# Fitting a minibinder to a PBECR2 nuclease fold protein

How can one small protein suit a surface that is oily in places and charged right next door? This site on a PBECR2 nuclease fold domain-containing protein from Clostridium mixes leucine, methionine and proline with lysines, a glutamate and exposed backbone. A partner has to cover the nonpolar groups while compensating the polar ones for any water it displaces.

The target sequence, possibly one domain of the protein, is: MGKTSEYMKIGTLTKEIATLKNFKYPGKVYAAPGVLKHIQKHKDKFSKTISNNLLSTMENILNDPDYVGCAPDKEGTSLELIKRIGDNMLLAIQFDTIDNYIYVASLYPITEAKLDNRLNSKRIVKV

The starting binder, 86 residues long, is: MVTKKQIEEYKKEVYRRISPFLNSEQKLLLELYLRYGERKGLKGGKVSYKEFKKRFVKALKEFLVFLDKETKEKVKKVIKELEKEV

Modelled complex:
Amino acid sequence: MGKTSEYMKIGTLTKEIATLKNFKYPGKVYAAPGVLKHIQKHKDKFSKTISNNLLSTMENILNDPDYVGCAPDKEGTSLELIKRIGDNMLLAIQFDTIDNYIYVASLYPITEAKLDNRLNSKRIVKV
Amino acid sequence: MVTKKQIEEYKKEVYRRISPFLNSEQKLLLELYLRYGERKGLKGGKVSYKEFKKRFVKALKEFLVFLDKETKEKVKKVIKELEKEV
Repeated sequence: MGKTSEYMKIGTLTKEIATLKNFKYPGKVYAAPGVLKHIQKHKDKFSKTISNNLLSTMENILNDPDYVGCAPDKEGTSLELIKRIGDNMLLAIQFDTIDNYIYVASLYPITEAKLDNRLNSKRIVKV
Repeated sequence: MVTKKQIEEYKKEVYRRISPFLNSEQKLLLELYLRYGERKGLKGGKVSYKEFKKRFVKALKEFLVFLDKETKEKVKKVIKELEKEV
């Protein structure tokens, strides 16, 4: 069985969103139990709505981000999807070139200052 | 040695005992953690059914992080029962 049979399918990254920052691998996005546990352990950084609806929150960010970007040194294999859900929530996803799947690397809030800095530097673009 | 039939029946029983307390998202997370529990229960090769269950329940405790306070208390009671039944 493939490695992703043990993971949670979060949703599907469309080509439309992926190409905004040259991400090469549209397709199904997965979260391993370990990353989900890690995200949930830091739930005090989230609103209660987000922490109570973690899977649907990630799916909503994936399907309808307000901003899309990536770290400068990870172009093509990573993406940062940002949606304002009270806080500006950043869903980081990456492509595993060994096992050929997209995985959730992290979910966390970012400040307005960081959002503005990343817009000004063209690290992120508005969708 | 634990058999595939024993593993599947155990996962079904654990799901039956915990799922009534859960909403739909929590049920999805439980399903994920039943697969995780199976992997952890089988780690290190051939194990007895008793040892498998012990490891499984230990891993299943990680699922509690996803639950609200009230649901967590109800599920903790089931996990305590599962530990005694090992």

All structures here are predictions, and every effect on binding is computed from them rather than measured.

At the start, the binder's second helix runs past target residues E6 to M8, P33 and N53 to S56, while its third helix meets target L36, K37, Q40 and K41. Every replacement is made in the binder, and each design is compared with the baseline, meaning the best design so far.

## R35W

What happens when R35, in the binder's second helix, becomes tryptophan? Predicted affinity falls. The arginine hydrogen-bonds to the backbone of target S5 and Y7, whereas the tryptophan simply rests against target E6. A bulky ring is probably a poor substitute beside these polar groups. The starting design remains the baseline.

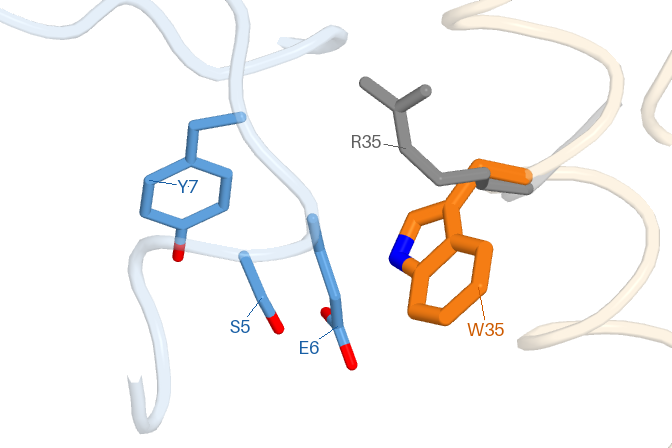
R35W beside target S5, E6 and Y7, with the old side chain in gray, the new one in orange and target residues in blue. Dashes in these pictures mark polar contacts in a single prediction; the text follows the consensus of the predictions, so the two can differ.

## Y33W

How does the same helix respond to tryptophan in place of Y33? The replacement is predicted to be beneficial. Tyrosine lies against target P33 and hydrogen-bonds to its backbone; tryptophan keeps the contact without the bond. Proline rings associate well with aromatic faces, so the broader ring may more than repay the loss. Y33W enters the baseline.

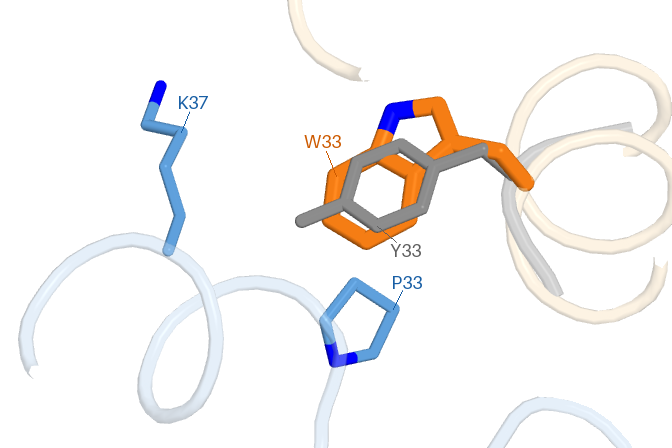
Y33W with target P33 and K37.

## R35Q/R39K

What if the binder's R35 becomes glutamine and its R39 becomes lysine? Computed binding goes down sharply, and the design is set aside. In the baseline, R35 bonds to the backbone of target S5 and Y7, and R39 forms a salt bridge with target E6. The variant cannot be placed reliably on the target. Arginine's reach and multiple hydrogen-bond donors may matter here, but the effects of the replacements cannot be separated.

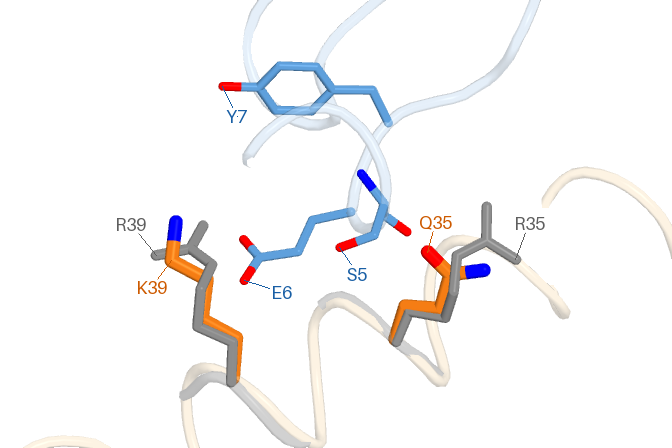
R35Q/R39K laid onto the earlier design's pose, near target S5, E6 and Y7.

## L28K/L32F

Two leucines in the second helix become lysine and phenylalanine: what follows? Predicted affinity rises. L28 sits against target L55, while K28 only grazes target M8 and L55. F32 keeps the leucine's contacts with target Y7, M8 and P33 and also reaches target L36, plausibly filling this nonpolar patch better.

Elsewhere, binder W33 and E62 gain contact with target K37. Binder E25 gains a hydrogen bond to target S56 but loses its bond to the target L54 backbone, and binder R35 gives up its backbone bonds. Neither replacement can be credited alone, and both join the baseline.

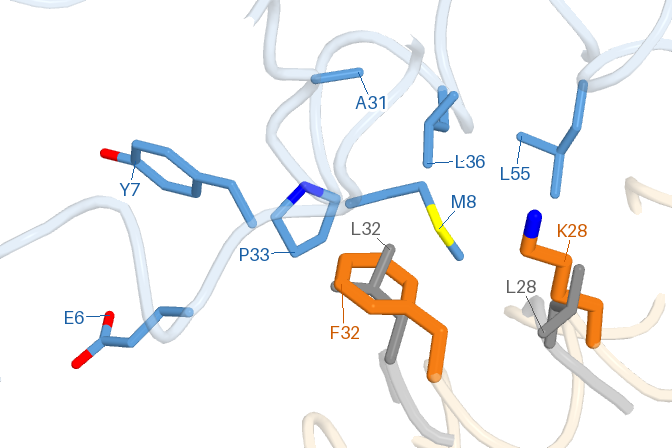
L28K/L32F among target Y7, M8, P33, L36 and L55.

## K28P

What does proline do at binder position 28? It is predicted to be deleterious. Like the lysine, it only skims target M8 and L55, and binder F32 even gains contact with target E6. The contacts offer no explanation, but proline lacks the backbone NH that a helix uses and may distort this one. K28 stays.

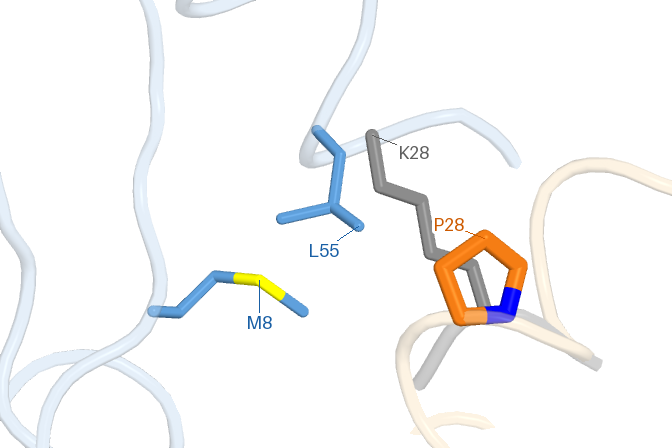
K28P near target M8 and L55.

## F32W

How does a larger ring fare at binder position 32? Predicted affinity falls steeply. Phenylalanine nestles among target Y7, M8, P33 and L36, but with tryptophan the modelled complex is too uncertain to assign contacts. The space may accept a single ring and be too tight for a fused pair. The baseline keeps F32.

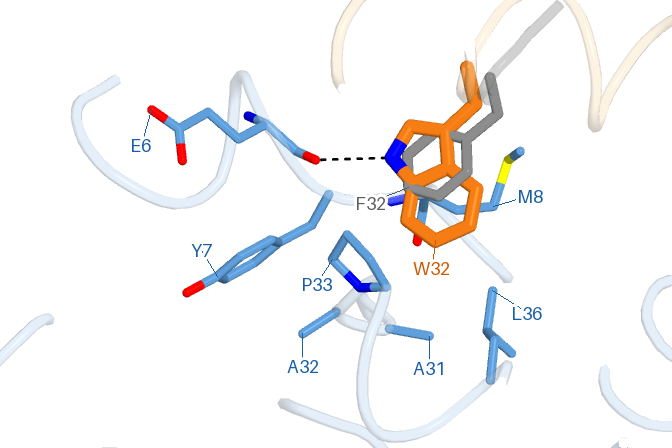
F32W amid target Y7, M8, P33 and L36.

## K72Y

What comes of exchanging K72, in the binder's fourth helix, for tyrosine? The change is predicted to be neutral. The lysine sits near the like charge of target K43. Tyrosine removes that pairing but finds no lasting partner, while binder F32 picks up target E6. Any repulsion is probably weak at this edge of the interface, and the baseline is unchanged.

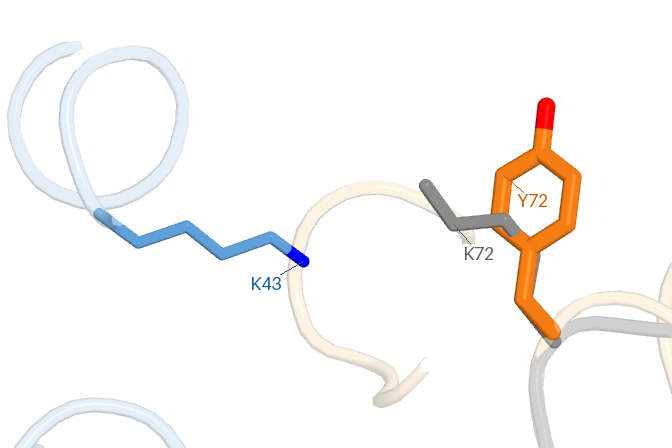
K72Y near target K43.

## R39W

And if tryptophan replaces R39 in the second helix? Computed binding drops a long way. The baseline arginine lies along target E6, pairs with its charge and hydrogen-bonds to its backbone. The variant has no dependable placement on the target. A rigid, uncharged ring presumably cannot serve this acidic spot as arginine does, and R39 is retained.

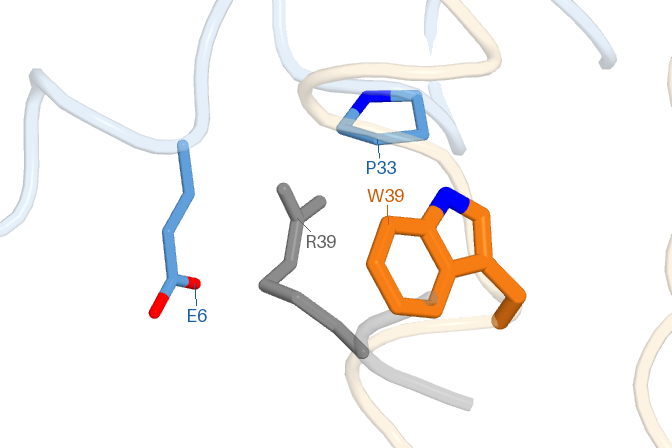
R39W laid onto the earlier design's pose, with target E6 and P33.

## W33M/K72Q

What is the effect of methionine at binder position 33 together with glutamine at 72? The pair is predicted to be strongly deleterious and is dropped. W33 covers target P33 and K37, and K72 lies near target K43, but the variant's own contacts cannot be trusted. Since K72Y makes little difference, losing the aromatic ring at 33 is the likelier cause, though it is not tested alone.

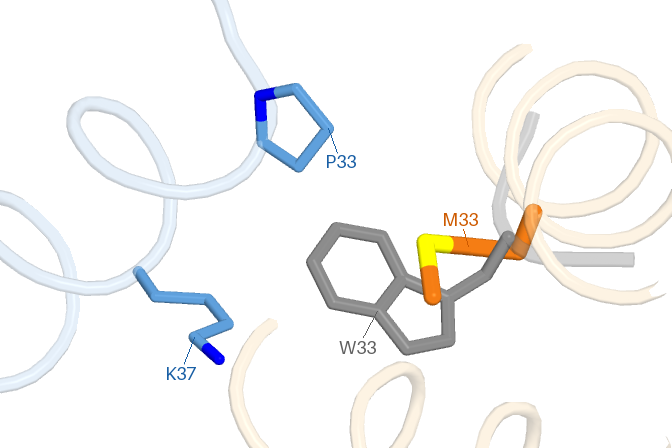
W33M, from the W33M/K72Q design, with target P33 and K37.

## E25Y

How does the design respond when E25, early in the second helix, becomes tyrosine? Predicted affinity falls markedly. The glutamate touches target N53 and L55 and hydrogen-bonds to the backbone of L55 and S56, as well as to the S56 side chain. Tyrosine spreads over target N52 to L55 but bonds only to the L54 backbone. Binder V65 and L67 also lose their backbone bonds to target K43. Wider contact apparently cannot replace the carboxylate, so E25 remains.

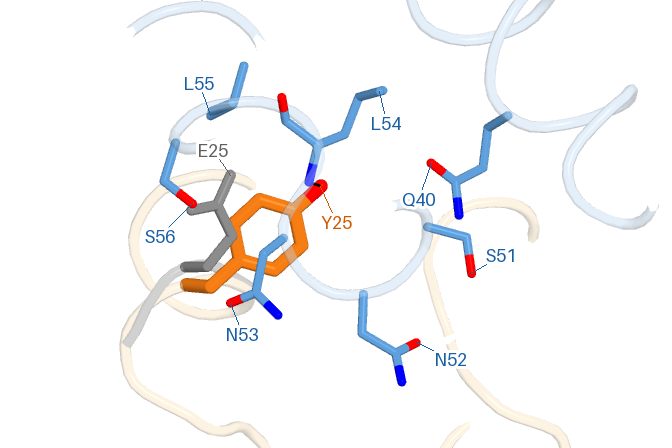
E25Y beside target N52, N53, L54, L55 and S56.

## Y36I

What does isoleucine do in place of the binder's Y36? Computed binding holds about level. Both side chains rest on target P33. Binder E25 regains the target L54 backbone and binder F32 reaches target E6, while binder V65 loses target K37 and the backbone bonds to target K43 disappear. These shifts may roughly cancel. A ring seems optional here, but with no clear gain Y36 stays.

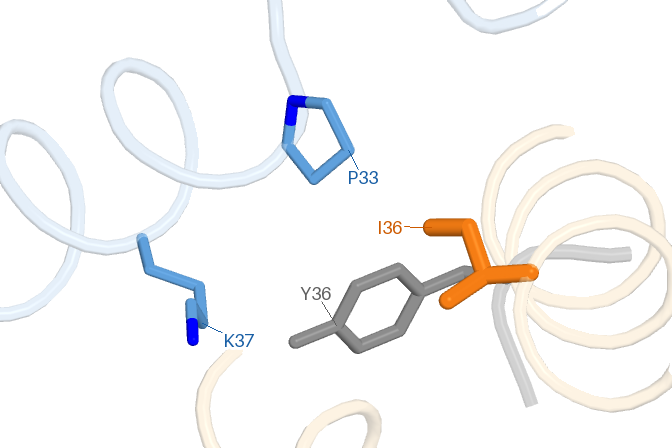
Y36I with target P33 and K37.

## Y36M

How does methionine compare at the same position? This time predicted affinity falls. Methionine also meets target P33, and binder E25 and F32 make the same gains as with isoleucine, so the contacts do not account for the decline. A flexible chain may cost more to hold in place than a ring or a branched one. The baseline again keeps Y36.

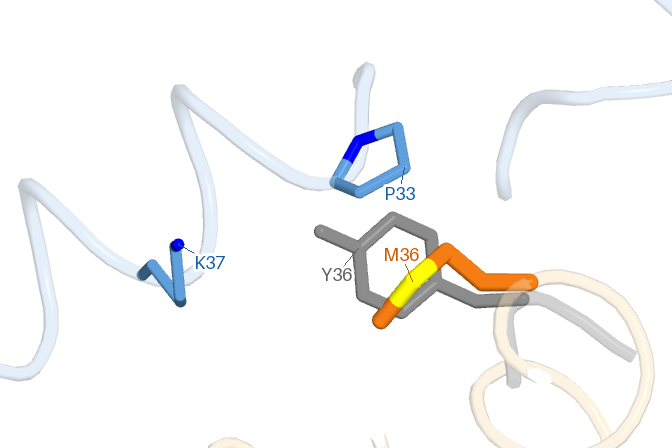
Y36M with target P33 and K37.

## K28S/E62N

What if K28 becomes serine while E62, in the binder's third helix, becomes asparagine? Computed binding goes down. Position 28 remains at the fringe of target M8 and L55. N62 still touches target K37, but a neutral hydrogen bond replaces the salt bridge. Binder V65 loses its hold on target K37, K41 and K43, although binder E25 gains the target L54 backbone. The missing charge pair is a plausible but unproven cause, and neither replacement is kept.

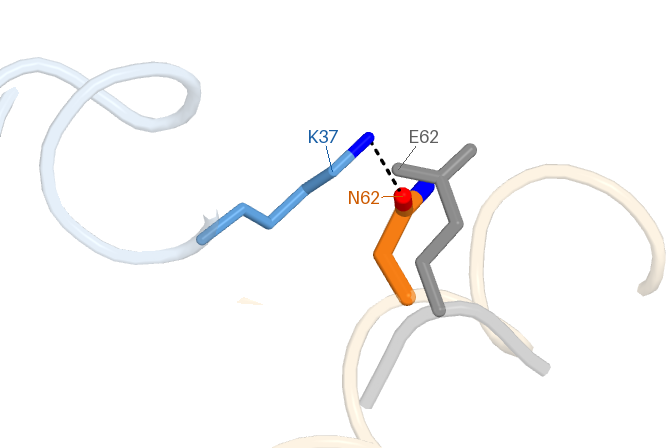
E62N, from the K28S/E62N design, facing target K37.

## E25L/K28R

What do leucine at binder position 25 and arginine at 28 do together? They are predicted to be highly deleterious, and the baseline stands. The variant yields no credible arrangement with the target. K28 has little contact to lose, whereas E25 bonds to target L55 and S56 in a way that a leucine side chain cannot. That fits the E25Y result, though the arginine may contribute too.

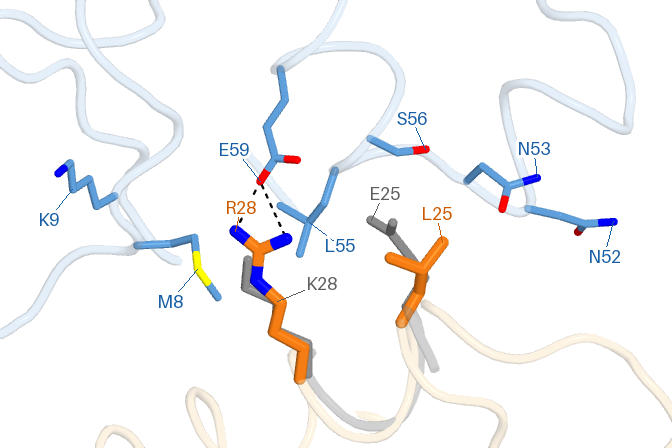
E25L/K28R near target M8, N53, L55 and S56.

## E25D

What happens when the acid at binder position 25 is shortened by one carbon? Predicted affinity rises substantially. Aspartate keeps the glutamate's contacts with target N53, L55 and S56 and adds a hydrogen bond to the L54 backbone. Binder F32 also gains target E6, and binder F66 gains target L54.

Target L54 to S56 begin a helix, where backbone NH groups typically lack partners and welcome a negative charge. The shorter, less flexible acid probably caps this end more neatly and lets the neighboring surfaces settle together. E25D is carried into the baseline.

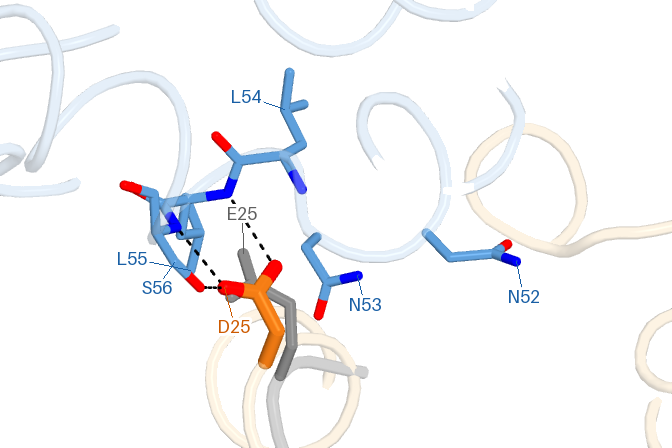
E25D beside target N53, L54, L55 and S56.

## L29F

How does phenylalanine fare in place of L29, a turn further along the binder's helix? Computed binding goes down heavily. Leucine touches target L55, and the ring extends this to target M8 and L36, with binder K28 also settling against L55. However, binder F66 loses target L54, and binder E62 loses its close fit against target K37. The added bulk may push the third helix out of position. L29 is retained.

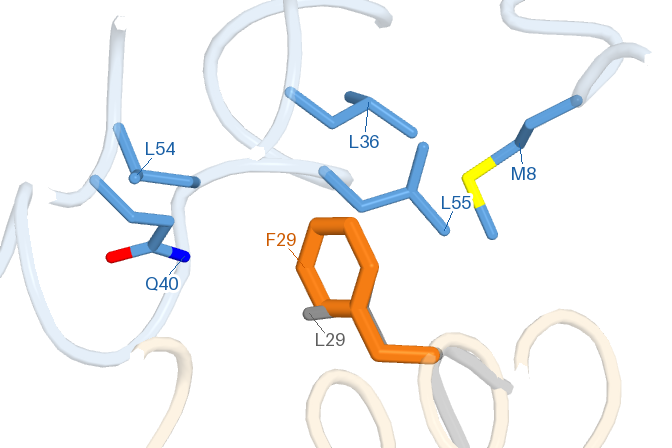
L29F among target M8, L36, L54 and L55.

## D25M

What does methionine make of binder position 25? A large fall in predicted affinity follows. It lies against target N52 to L55 but makes none of the aspartate's hydrogen bonds. Binder N23 loses its bond to the target N52 backbone, binder V65 its bond to target K43, and binder F66 its contact with target L54. Covering a helix end without satisfying its polar groups is probably costly. D25 stays.

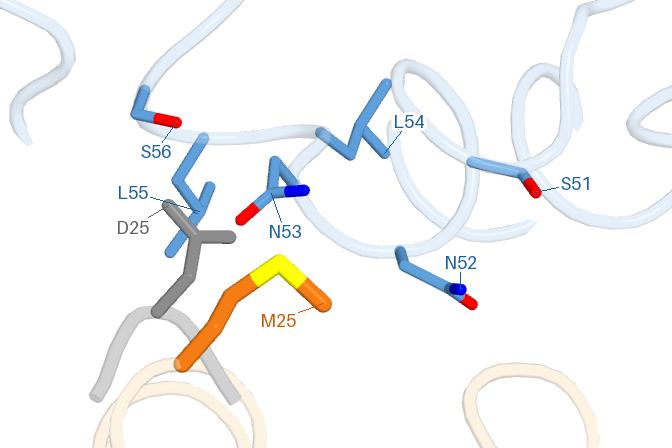
D25M along target N52, N53, L54, L55 and S56.

## L67Y/D68S

What happens when L67 and D68, in the loop after the binder's third helix, become tyrosine and serine? The combination is predicted to be severely deleterious. Position 67 still bonds to target K43 through its own backbone, and position 68 still only brushes target K43 and N52. Further away, binder F32 loses target E6 and binder E62 sits less closely against target K37. The local contacts leave so large an effect unexplained, and the original loop is kept.

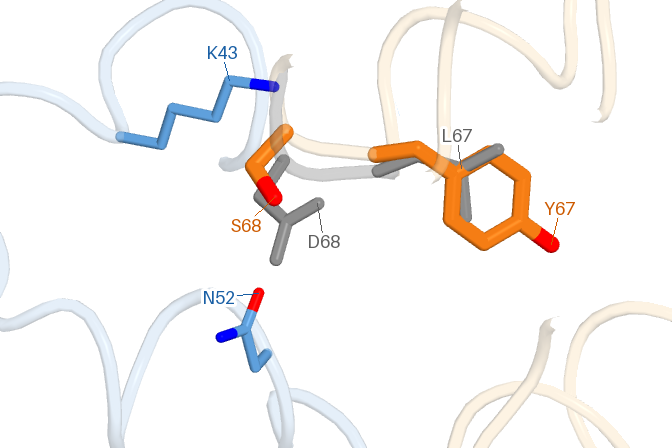
L67Y/D68S near target K43 and N52.

## F66Y

What does adding a hydroxyl to F66, in the third helix, do? Computed binding declines greatly. Both rings meet target L36, K37 and Q40, but tyrosine loses target L54. Binder E62 and V65 loosen against target K37, and binder R39 loses its bond to the target E6 backbone, despite new contacts from binder D25 and K28 to target S56 and L55. The hydroxyl may be too polar or too bulky beside the target's leucines. F66 remains.

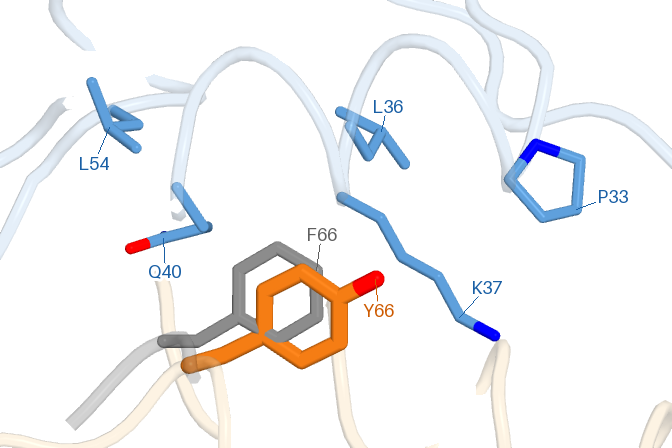
F66Y among target L36, K37, Q40 and L54.

## The resulting design

The best design carries E25D/L28K/L32F/Y33W. Its predicted affinity is far above that of the start, and its interface is modelled with confidence.

Its sequence is: MVTKKQIEEYKKEVYRRISPFLNSDQKKLLEFWLRYGERKGLKGGKVSYKEFKKRFVKALKEFLVFLDKETKEKVKKVIKELEKEV

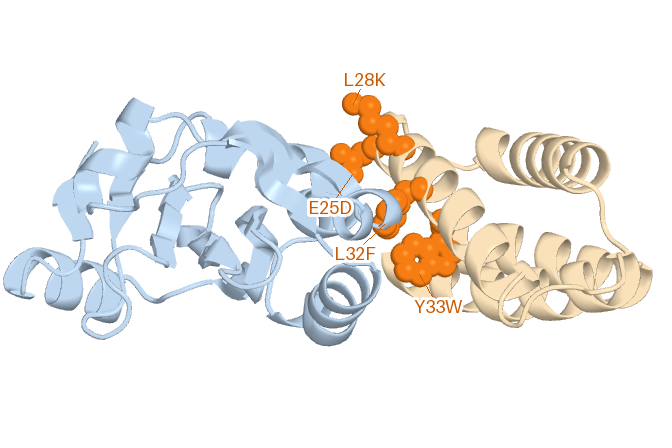
The whole final complex, with the target in pale blue, the binder in pale orange and the side chains that differ from the start as orange spheres.

## What this target wants from a binder

The predictions favor a short acid at binder position 25, facing the backbone of target L54 to S56. Aspartate does best, glutamate comes next, and the nonpolar or aromatic alternatives tried fare much worse.

Across the nonpolar center, they favor closely sized side chains: binder L29 against target L55, F32 among target Y7, M8, P33 and L36, W33 over target P33 and K37, and F66 between target L36 and L54. Enlarging L29, F32 or F66 is predicted to be very costly, even when, as at 29, it adds contacts.

Around the rim, the favored arrangement keeps binder R39 by target E6 and binder E62 paired with target K37, although E62 is only ever changed alongside another residue. Binder V65 and L67 offer their backbone to target K43. There is some freedom at binder position 36, which accepts isoleucine but does less well with methionine, and at 72, which accepts tyrosine. The predictions argue against proline at 28, tryptophan at 35 or 39, and the L67Y/D68S loop.